# Minibinder mutations against a Myxococcota SCP domain-containing protein

The site on this SCP domain-containing protein from Myxococcota asks a binder to handle three kinds of chemistry at once: an exposed strand edge offering backbone hydrogen bonds, a patch of aromatic and aliphatic side chains, and an acidic helix near an arginine-bearing loop. Nothing here comes from a binding experiment; all structures and effects are predicted.

Target sequence: MKTMRWWFVAVLLGTAACGDADAGMDGCSDPELEVCQVFALVNEERAAAGLPAYTWNRELGISAQLHADDMVDQSYFSHTSLDGRTFDQRMRDAGYDGGPRGENIALGQRSAEQVMGDWMDSDGHRRNILSSNSNEIGVGFLDNRWVQNFGFADRSGE

Starting binder, 64 residues: MIKIKLGEFNKKEAKEFIEQIKKDIPGDVDVFIRDIETGKKYKAEDLKFEEDDEEKKYTINIVI

Modelled complex:
Amino acid sequence: MKTMRWWFVAVLLGTAACGDADAGMDGCSDPELEVCQVFALVNEERAAAGLPAYTWNRELGISAQLHADDMVDQSYFSHTSLDGRTFDQRMRDAGYDGGPRGENIALGQRSAEQVMGDWMDSDGHRRNILSSNSNEIGVGFLDNRWVQNFGFADRSGE
Amino acid sequence: MIKIKLGEFNKKEAKEFIEQIKKDIPGDVDVFIRDIETGKKYKAEDLKFEEDDEEKKYTINIVI
Repeated sequence: MKTMRWWFVAVLLGTAACGDADAGMDGCSDPELEVCQVFALVNEERAAAGLPAYTWNRELGISAQLHADDMVDQSYFSHTSLDGRTFDQRMRDAGYDGGPRGENIALGQRSAEQVMGDWMDSDGHRRNILSSNSNEIGVGFLDNRWVQNFGFADRSGE
Repeated sequence: MIKIKLGEFNKKEAKEFIEQIKKDIPGDVDVFIRDIETGKKYKAEDLKFEEDDEEKKYTINIVI
């Protein structure tokens, strides 16, 4: 009899609430990851403002992470990639099927708390975080580059 | 593209880097300065660099 299997099956069955297409990526749930800490802080700010939470989107996460990686690997800091792509093209290239809405980037902050505080203390960046025109987010982080990609999609029939 | 400098800045280095950032990055940019010892945060335009504490060290962070 597989008593260890029952124990692990109960843990896996606890993921029934994560039975959506992204059950293992149901948001960003690892509290040790900086991108997940940013995602949680974004939704704390939205809740404090009386706004619905953003939903993590896998493709926006890929887009944001690839841009963070590229800025580190090629030693630059810009919304425009060295190949000329803007955030909306990067999001489409990552497979995002919603409407692109915005991008925040940051350089040098050493924690999710620092970068969120700086974005919230900057009018344009705060507007993206508190937007009523977005409902999806992805976050990327490498070294000292932070990226948020914002989008909108109606997922209600899914 | 700006030359990227990270780490600790003294007062003179911070002033020079902030001026470079504002000159070289078009459009809206916000620069935040943190006193390493106290953790206190300032926007760059709010910090007076003529204080007598010449041994202070800062970090400088950018959002765009």

Residues numbered up to 64 are the binder's, and all higher numbers are the target's. At the start, binder strand 3 pairs with the target backbone through I62 and I64, while the N-terminal loop lies against Y76 and L107. Strands 1 and 2 face the helix carrying D118 and D121. Each design is made from the running best, initially the starting binder, and compared with it.

## The N-terminal loop and strand 3

Introduced into the binder, L6G/D24E gives a predicted affinity that is compromised. L6 packs against target L107 and N144, whereas glycine makes no steady contact. Position 24, in the binder's helix, stays off the target with either acid, so the missing leucine side chain is the likelier cause.

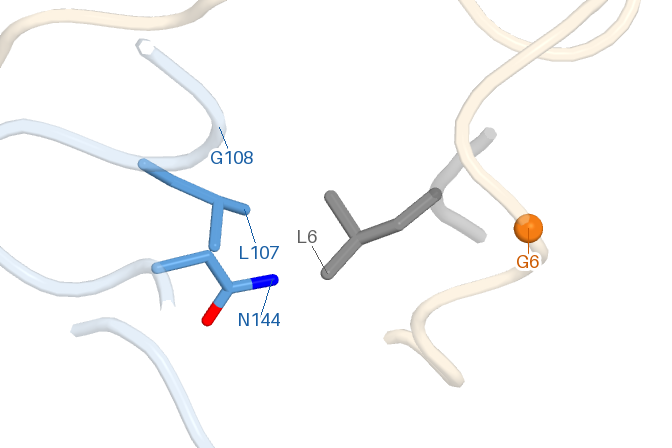
L6G near target L107, G108 and N144, with the old side chain in gray, the new residue in orange and target residues in blue. Each close-up shows one of several predicted models, with close polar atoms joined by dashes; the text counts only contacts that most of the models share.

Once T59F/I60V is made, the binder is expected to grip the target far more loosely than the running best does. T59 only grazes target R110, as I60 does L107, yet the variant cannot be placed reliably. Such light contacts do not explain so large a loss.

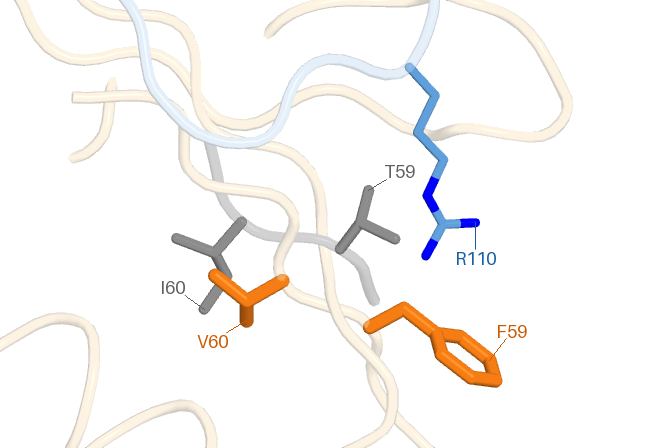
T59F/I60V laid onto the earlier design's pose, with target R110.

## The face opposite D118 and D121

With G7A/F32Y/R34L, the complex is predicted to form much less readily. In the running best, G7 brushes target R110, F32 rests on D118 and D121, and R34 touches Q114 and forms a salt bridge with D118. Leucine cannot supply that charge, but with no dependable pose the three effects cannot be separated.

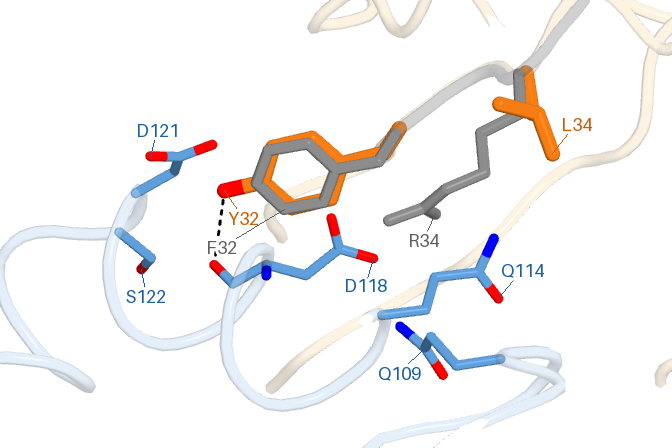
F32Y and R34L near target Q114, D118, D121 and S122.

For G7N/K43M, computed affinity is greatly diminished versus the running best. Methionine cannot replace the hydrogen bond from K43 to the target D121 backbone, and N7 loses the faint touch on R110. I4 also leaves Y76 and N61 stops packing on G108, suggesting a disturbance beyond the mutated sites.

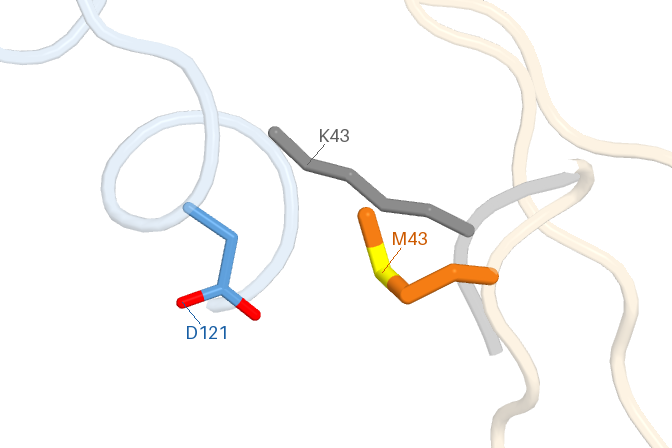
K43M beside target D121.

The modelled interaction between the target and the R34H/K41Y/N61H variant suffers badly. R34 and K41 supply the salt bridges to D118 and D121, and N61 hydrogen-bonds to the G108 backbone. No reliable pose emerges. Replacing two cations with largely neutral rings plausibly hurts beside an acidic helix, though H61 may contribute.

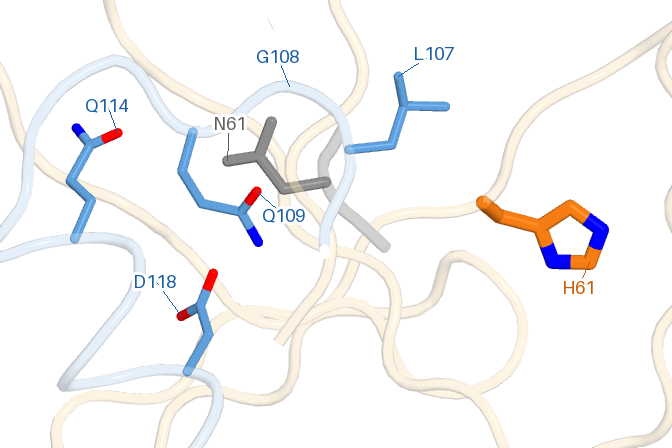
N61H laid onto the earlier design's pose, near target G108, Q109 and D118.

## Strand 3 and its flanking contacts

The L6Y/I62K binder is predicted to underperform the running best by a wide margin. Y6 keeps target N144 but loses L107. K62 retains the isoleucine's packing on F77 and L107 and its backbone pairing, and adds a backbone hydrogen bond to Q109. Elsewhere, I4 reaches F77 and E8 pairs with R110. These gains may be outweighed by the cost of placing a charge against nonpolar side chains.

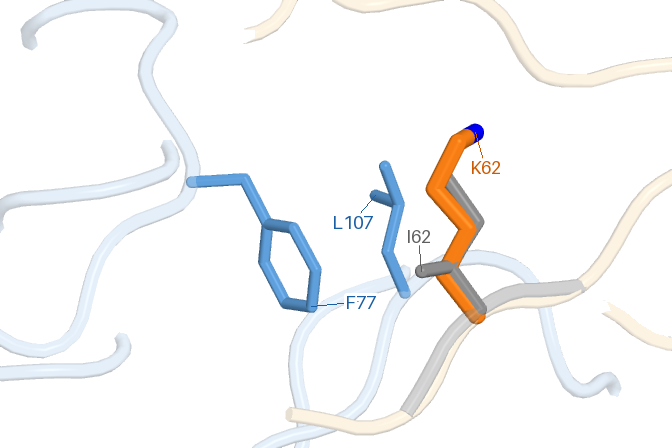
I62K against target F77 and L107.

Introducing K41A/K43G/T59V compromises the predicted affinity. A41 gives up salt bridges to target D118 and D121 for a marginal touch on D118, and G43 loses the hydrogen bond to the D121 backbone. V59 no longer reaches R110, and I4 slips off Y76. Removing two lysines that serve the acidic helix is the most natural explanation.

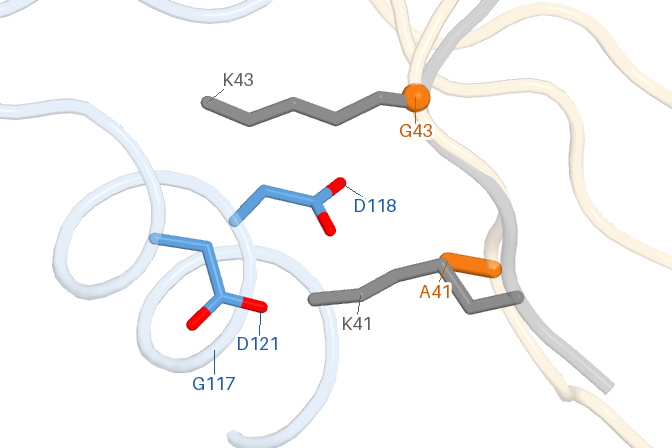
K41A and K43G opposite target G117, D118 and D121.

Once I4N/I64S is made, the binder is expected to hold the target far more weakly. I4 packs on target Y76 and L107. I64 nestles among F77, S78, H79 and I105, with backbone hydrogen bonds to H79, I105 and H125. The variant has no credible pose, probably because smaller polar residues strip nonpolar surface from two places at once.

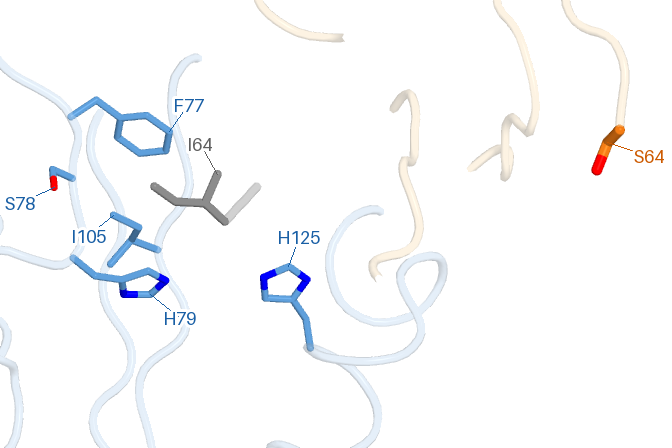
I64S laid onto the earlier design's pose, among target F77, S78, H79, I105 and H125.

With T59F/N61E, the complex is predicted to form more readily, and this design becomes the running best. F59 packs on target R110, which threonine only grazes; an aromatic face suits arginine's flat, charged group. E61 gives up the hydrogen bond to G108 and packs on Q109 and D118, despite sharing the latter's charge. I62 gains a backbone hydrogen bond to Q109, while R34 loses its salt bridge and K43 its hydrogen bond.

Neither mutation is isolated here. Since T59F is also in the unfavorable T59F/I60V design, either I60V is the problem there or F59 depends on its neighbors.

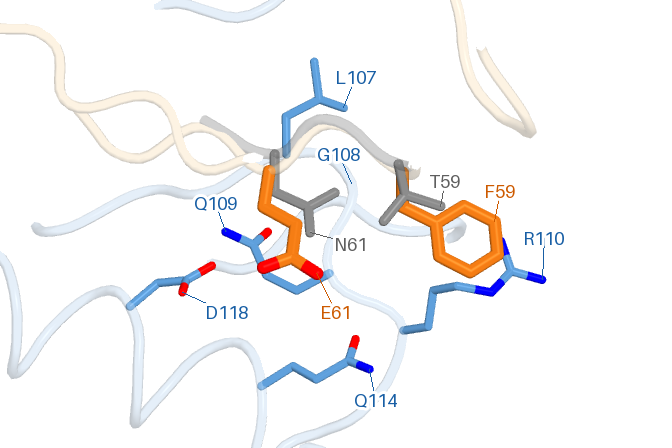
T59F/N61E near target G108, Q109, R110 and D118.

## Strand 1 and the surrounding framework

For D30Q/R34N, computed affinity falls far below that of the running best. D30 packs on and hydrogen-bonds to target S122, which Q30 hardly reaches. N34 loses the arginine's contact with Q114. V63 gains packing on A106, but this apparently cannot offset the loosening of strand 1 from the helix.

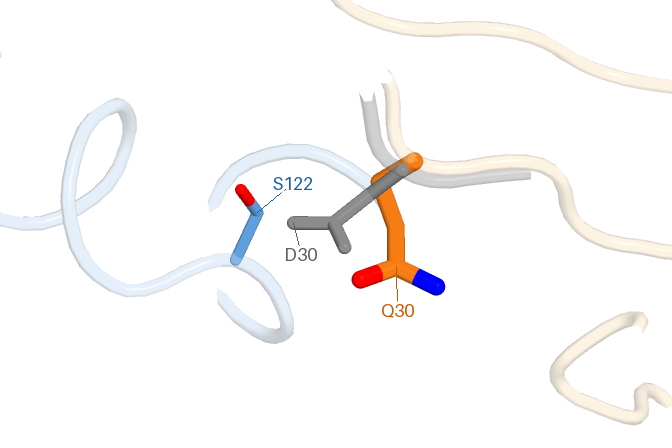
D30Q beside target S122.

The modelled interaction between the target and the I36V/L47Y/Y58F variant benefits greatly, and all three mutations carry forward into the new running best. None of these positions contacts the target steadily before or after, so contacts do not explain the gain. An effect on the binder's own packing is possible.

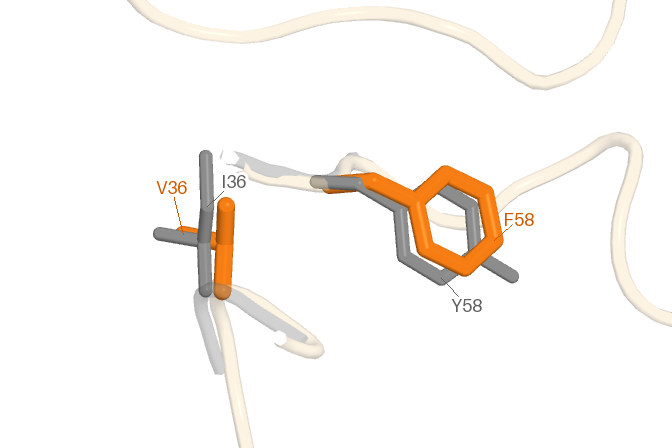
I36V and Y58F, with no target residue close enough to be drawn.

The I4L/F32Y binder is predicted to fall far short of the running best. I4 sits on target Y76 and L107, and F32 on D118 and D121. Both mutations are chemically conservative, yet no trustworthy pose results, which may mean that exact shape matters at one or both sites.

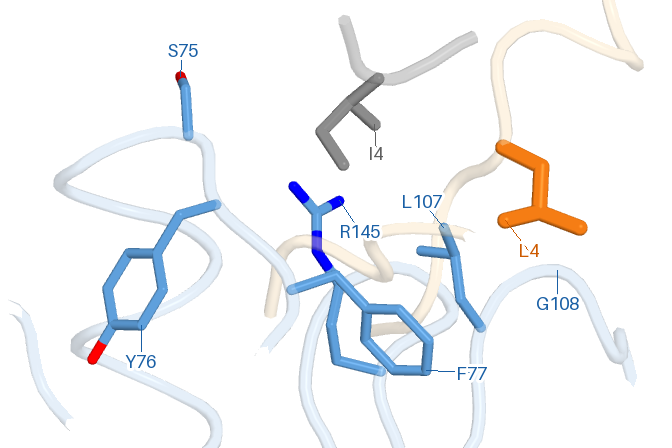
I4L laid onto the earlier design's pose, near target Y76, F77 and L107.

Introduced together, F32Y/F59L gives a lower predicted affinity. Y32 keeps its packing and adds a hydrogen bond to the target D118 backbone, and L59 still packs on R110. E8 gains a salt bridge with R110 and V63 reaches A106, but I62 loses its bond to Q109. Leucine may be a poorer partner for arginine than an aromatic ring, or the new hydroxyl may not repay the cost of shedding water.

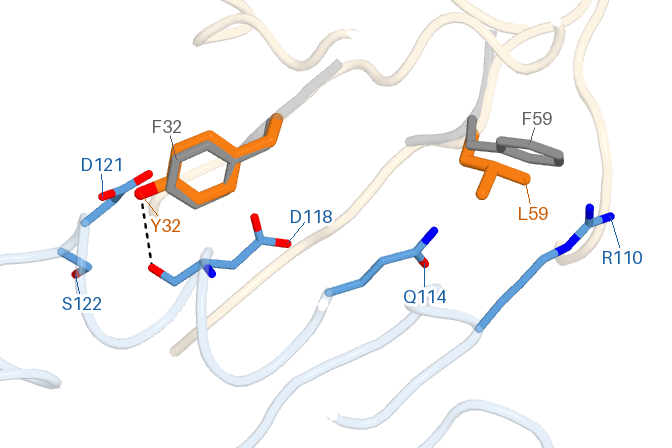
F32Y/F59L with target R110, D118, D121 and S122.

## The Y76, F77 and L107 patch

Once I4L/L6G/E50N is made, the binder is expected to grip more loosely than the running best. L4 packs on target S75 and Y76 but not L107, and G6 keeps only a trace of contact with N144. Position 50 remains off the interface, while I25 gains contact with F77. Both loop residues thus let go of L107, a plausible cause that agrees with the earlier L6G design.

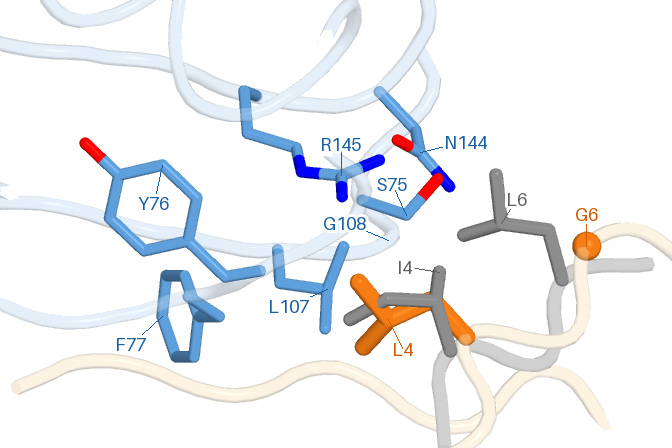
I4L and L6G near target S75, Y76, L107 and N144.

With M1I/F32Y/I62E, the complex is predicted to form much less readily. I1 loses the methionine's contact with target Y76. Y32 again bonds to the D118 backbone and V63 gains A106, while K41 loses a hydrogen bond that the running best makes to the G117 backbone. E62 preserves the isoleucine's contacts but puts a carboxylate against F77 and L107. Together with I62K, this suggests that the patch disfavors either charge, though neither mutation is tested alone.

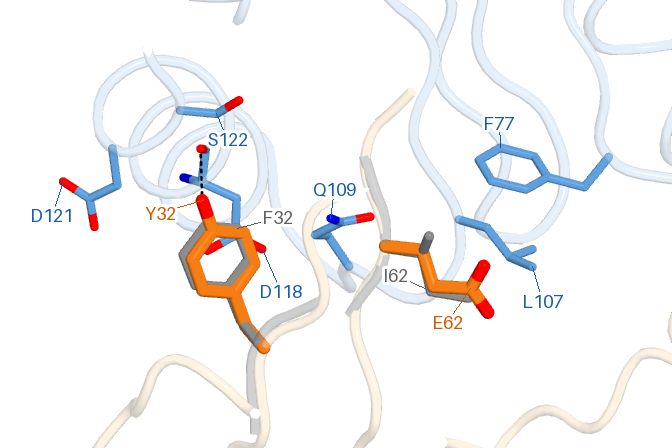
F32Y and I62E with target F77, L107, D118 and D121.

## Strand 3 beside Q109 and R110

For F59Y/I60E/V63W, computed affinity is sharply diminished. In the running best, F59 lies on target R110, I60 skims L107 and G108, and V63 fits against D118, W119 and H125. The variant cannot be positioned with confidence. Tryptophan may be too large for the valine's place, and the charge at 60 could also be responsible.

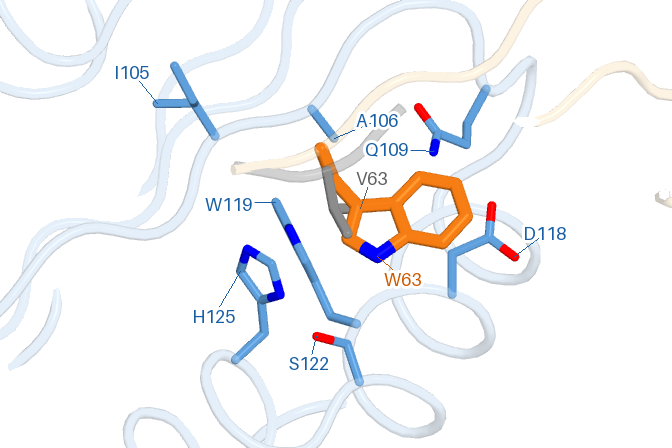
V63W laid onto the earlier design's pose, near target D118, W119 and H125.

The modelled interaction between the target and the K41T/F59S/E61N variant suffers heavily. T41 loses both salt bridges and the bond to G117, and S59 loses R110. In the running best, E61 also forms a salt bridge with R110; N61 trades this for the original hydrogen bond to G108. I4 leaves Y76, while V63 gains A106. Losing partners for both the acidic helix and the arginine probably accounts for the drop.

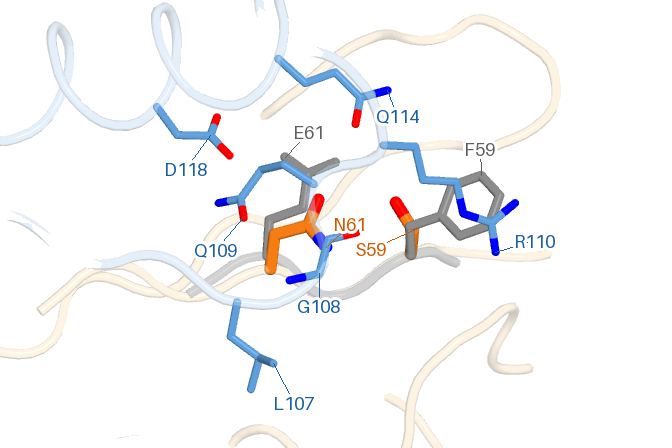
F59S and E61N near target G108, Q109, R110 and D118.

The Y47L/F59N/E61N binder is predicted to underperform the running best substantially. N59 only brushes target R110, N61 again swaps the salt bridge for a bond to G108, and I4 leaves Y76. With K41 retained, this points to the value of engaging R110. However, Y47L makes no target contact yet reverses part of the earlier large gain, so it may share the responsibility.

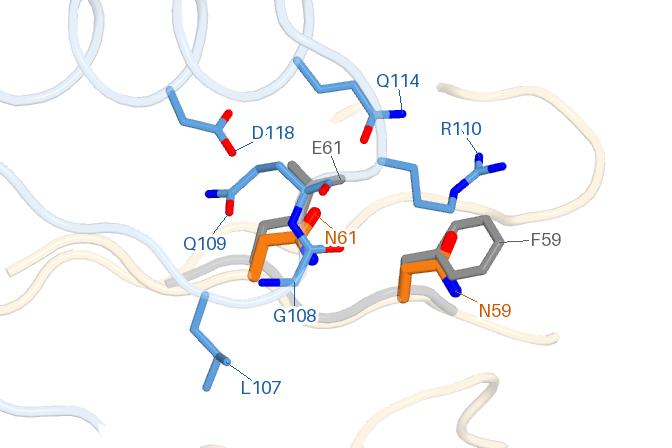
F59N and E61N near target G108, Q109, R110 and D118.

## What the target asks of a binder

The best design overall carries I36V/L47Y/Y58F/T59F/N61E. It has a confidently modelled interface and is predicted to bind far better than the start.

Final sequence: MIKIKLGEFNKKEAKEFIEQIKKDIPGDVDVFIRDVETGKKYKAEDYKFEEDDEEKKFFIEIVI

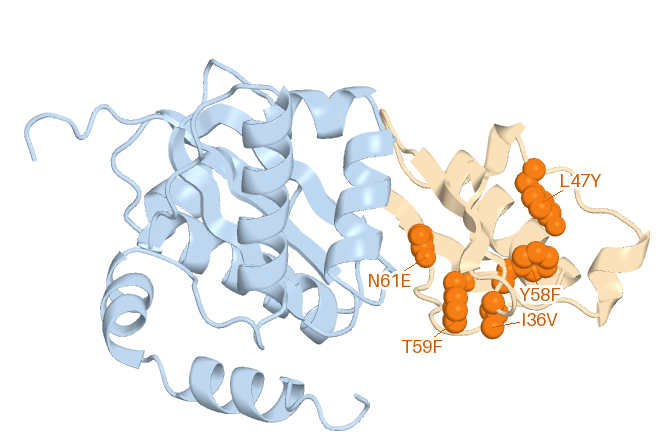
The final complex, with the target in pale blue, the binder in pale orange and side chains that differ from the start as orange spheres.

Every design combines mutations, so preferences at single positions are inferences. The predictions favor a strand that pairs with target I105 and L107, with isoleucines at binder positions 62 and 64 and a compact valine at 63. M1, I4 and L6 extend the nonpolar cover over Y76 and L107.

Along the target helix, they favor K41 for D118 and D121, K43 for the D121 backbone, D30 for S122, R34 against Q114 and phenylalanine at 32. Target R110 is best served by the ring of F59 together with the carboxylate of E61. Away from the interface, V36, Y47 and F58 are favored as a set.

The predictions argue against charge at 62, small polar residues at 4, 59 or 64, glycine at 6, bulk at 63 and removal of the lysines facing the helix. Tyrosine at 32 appears only in designs predicted to bind more weakly, even where it adds a hydrogen bond.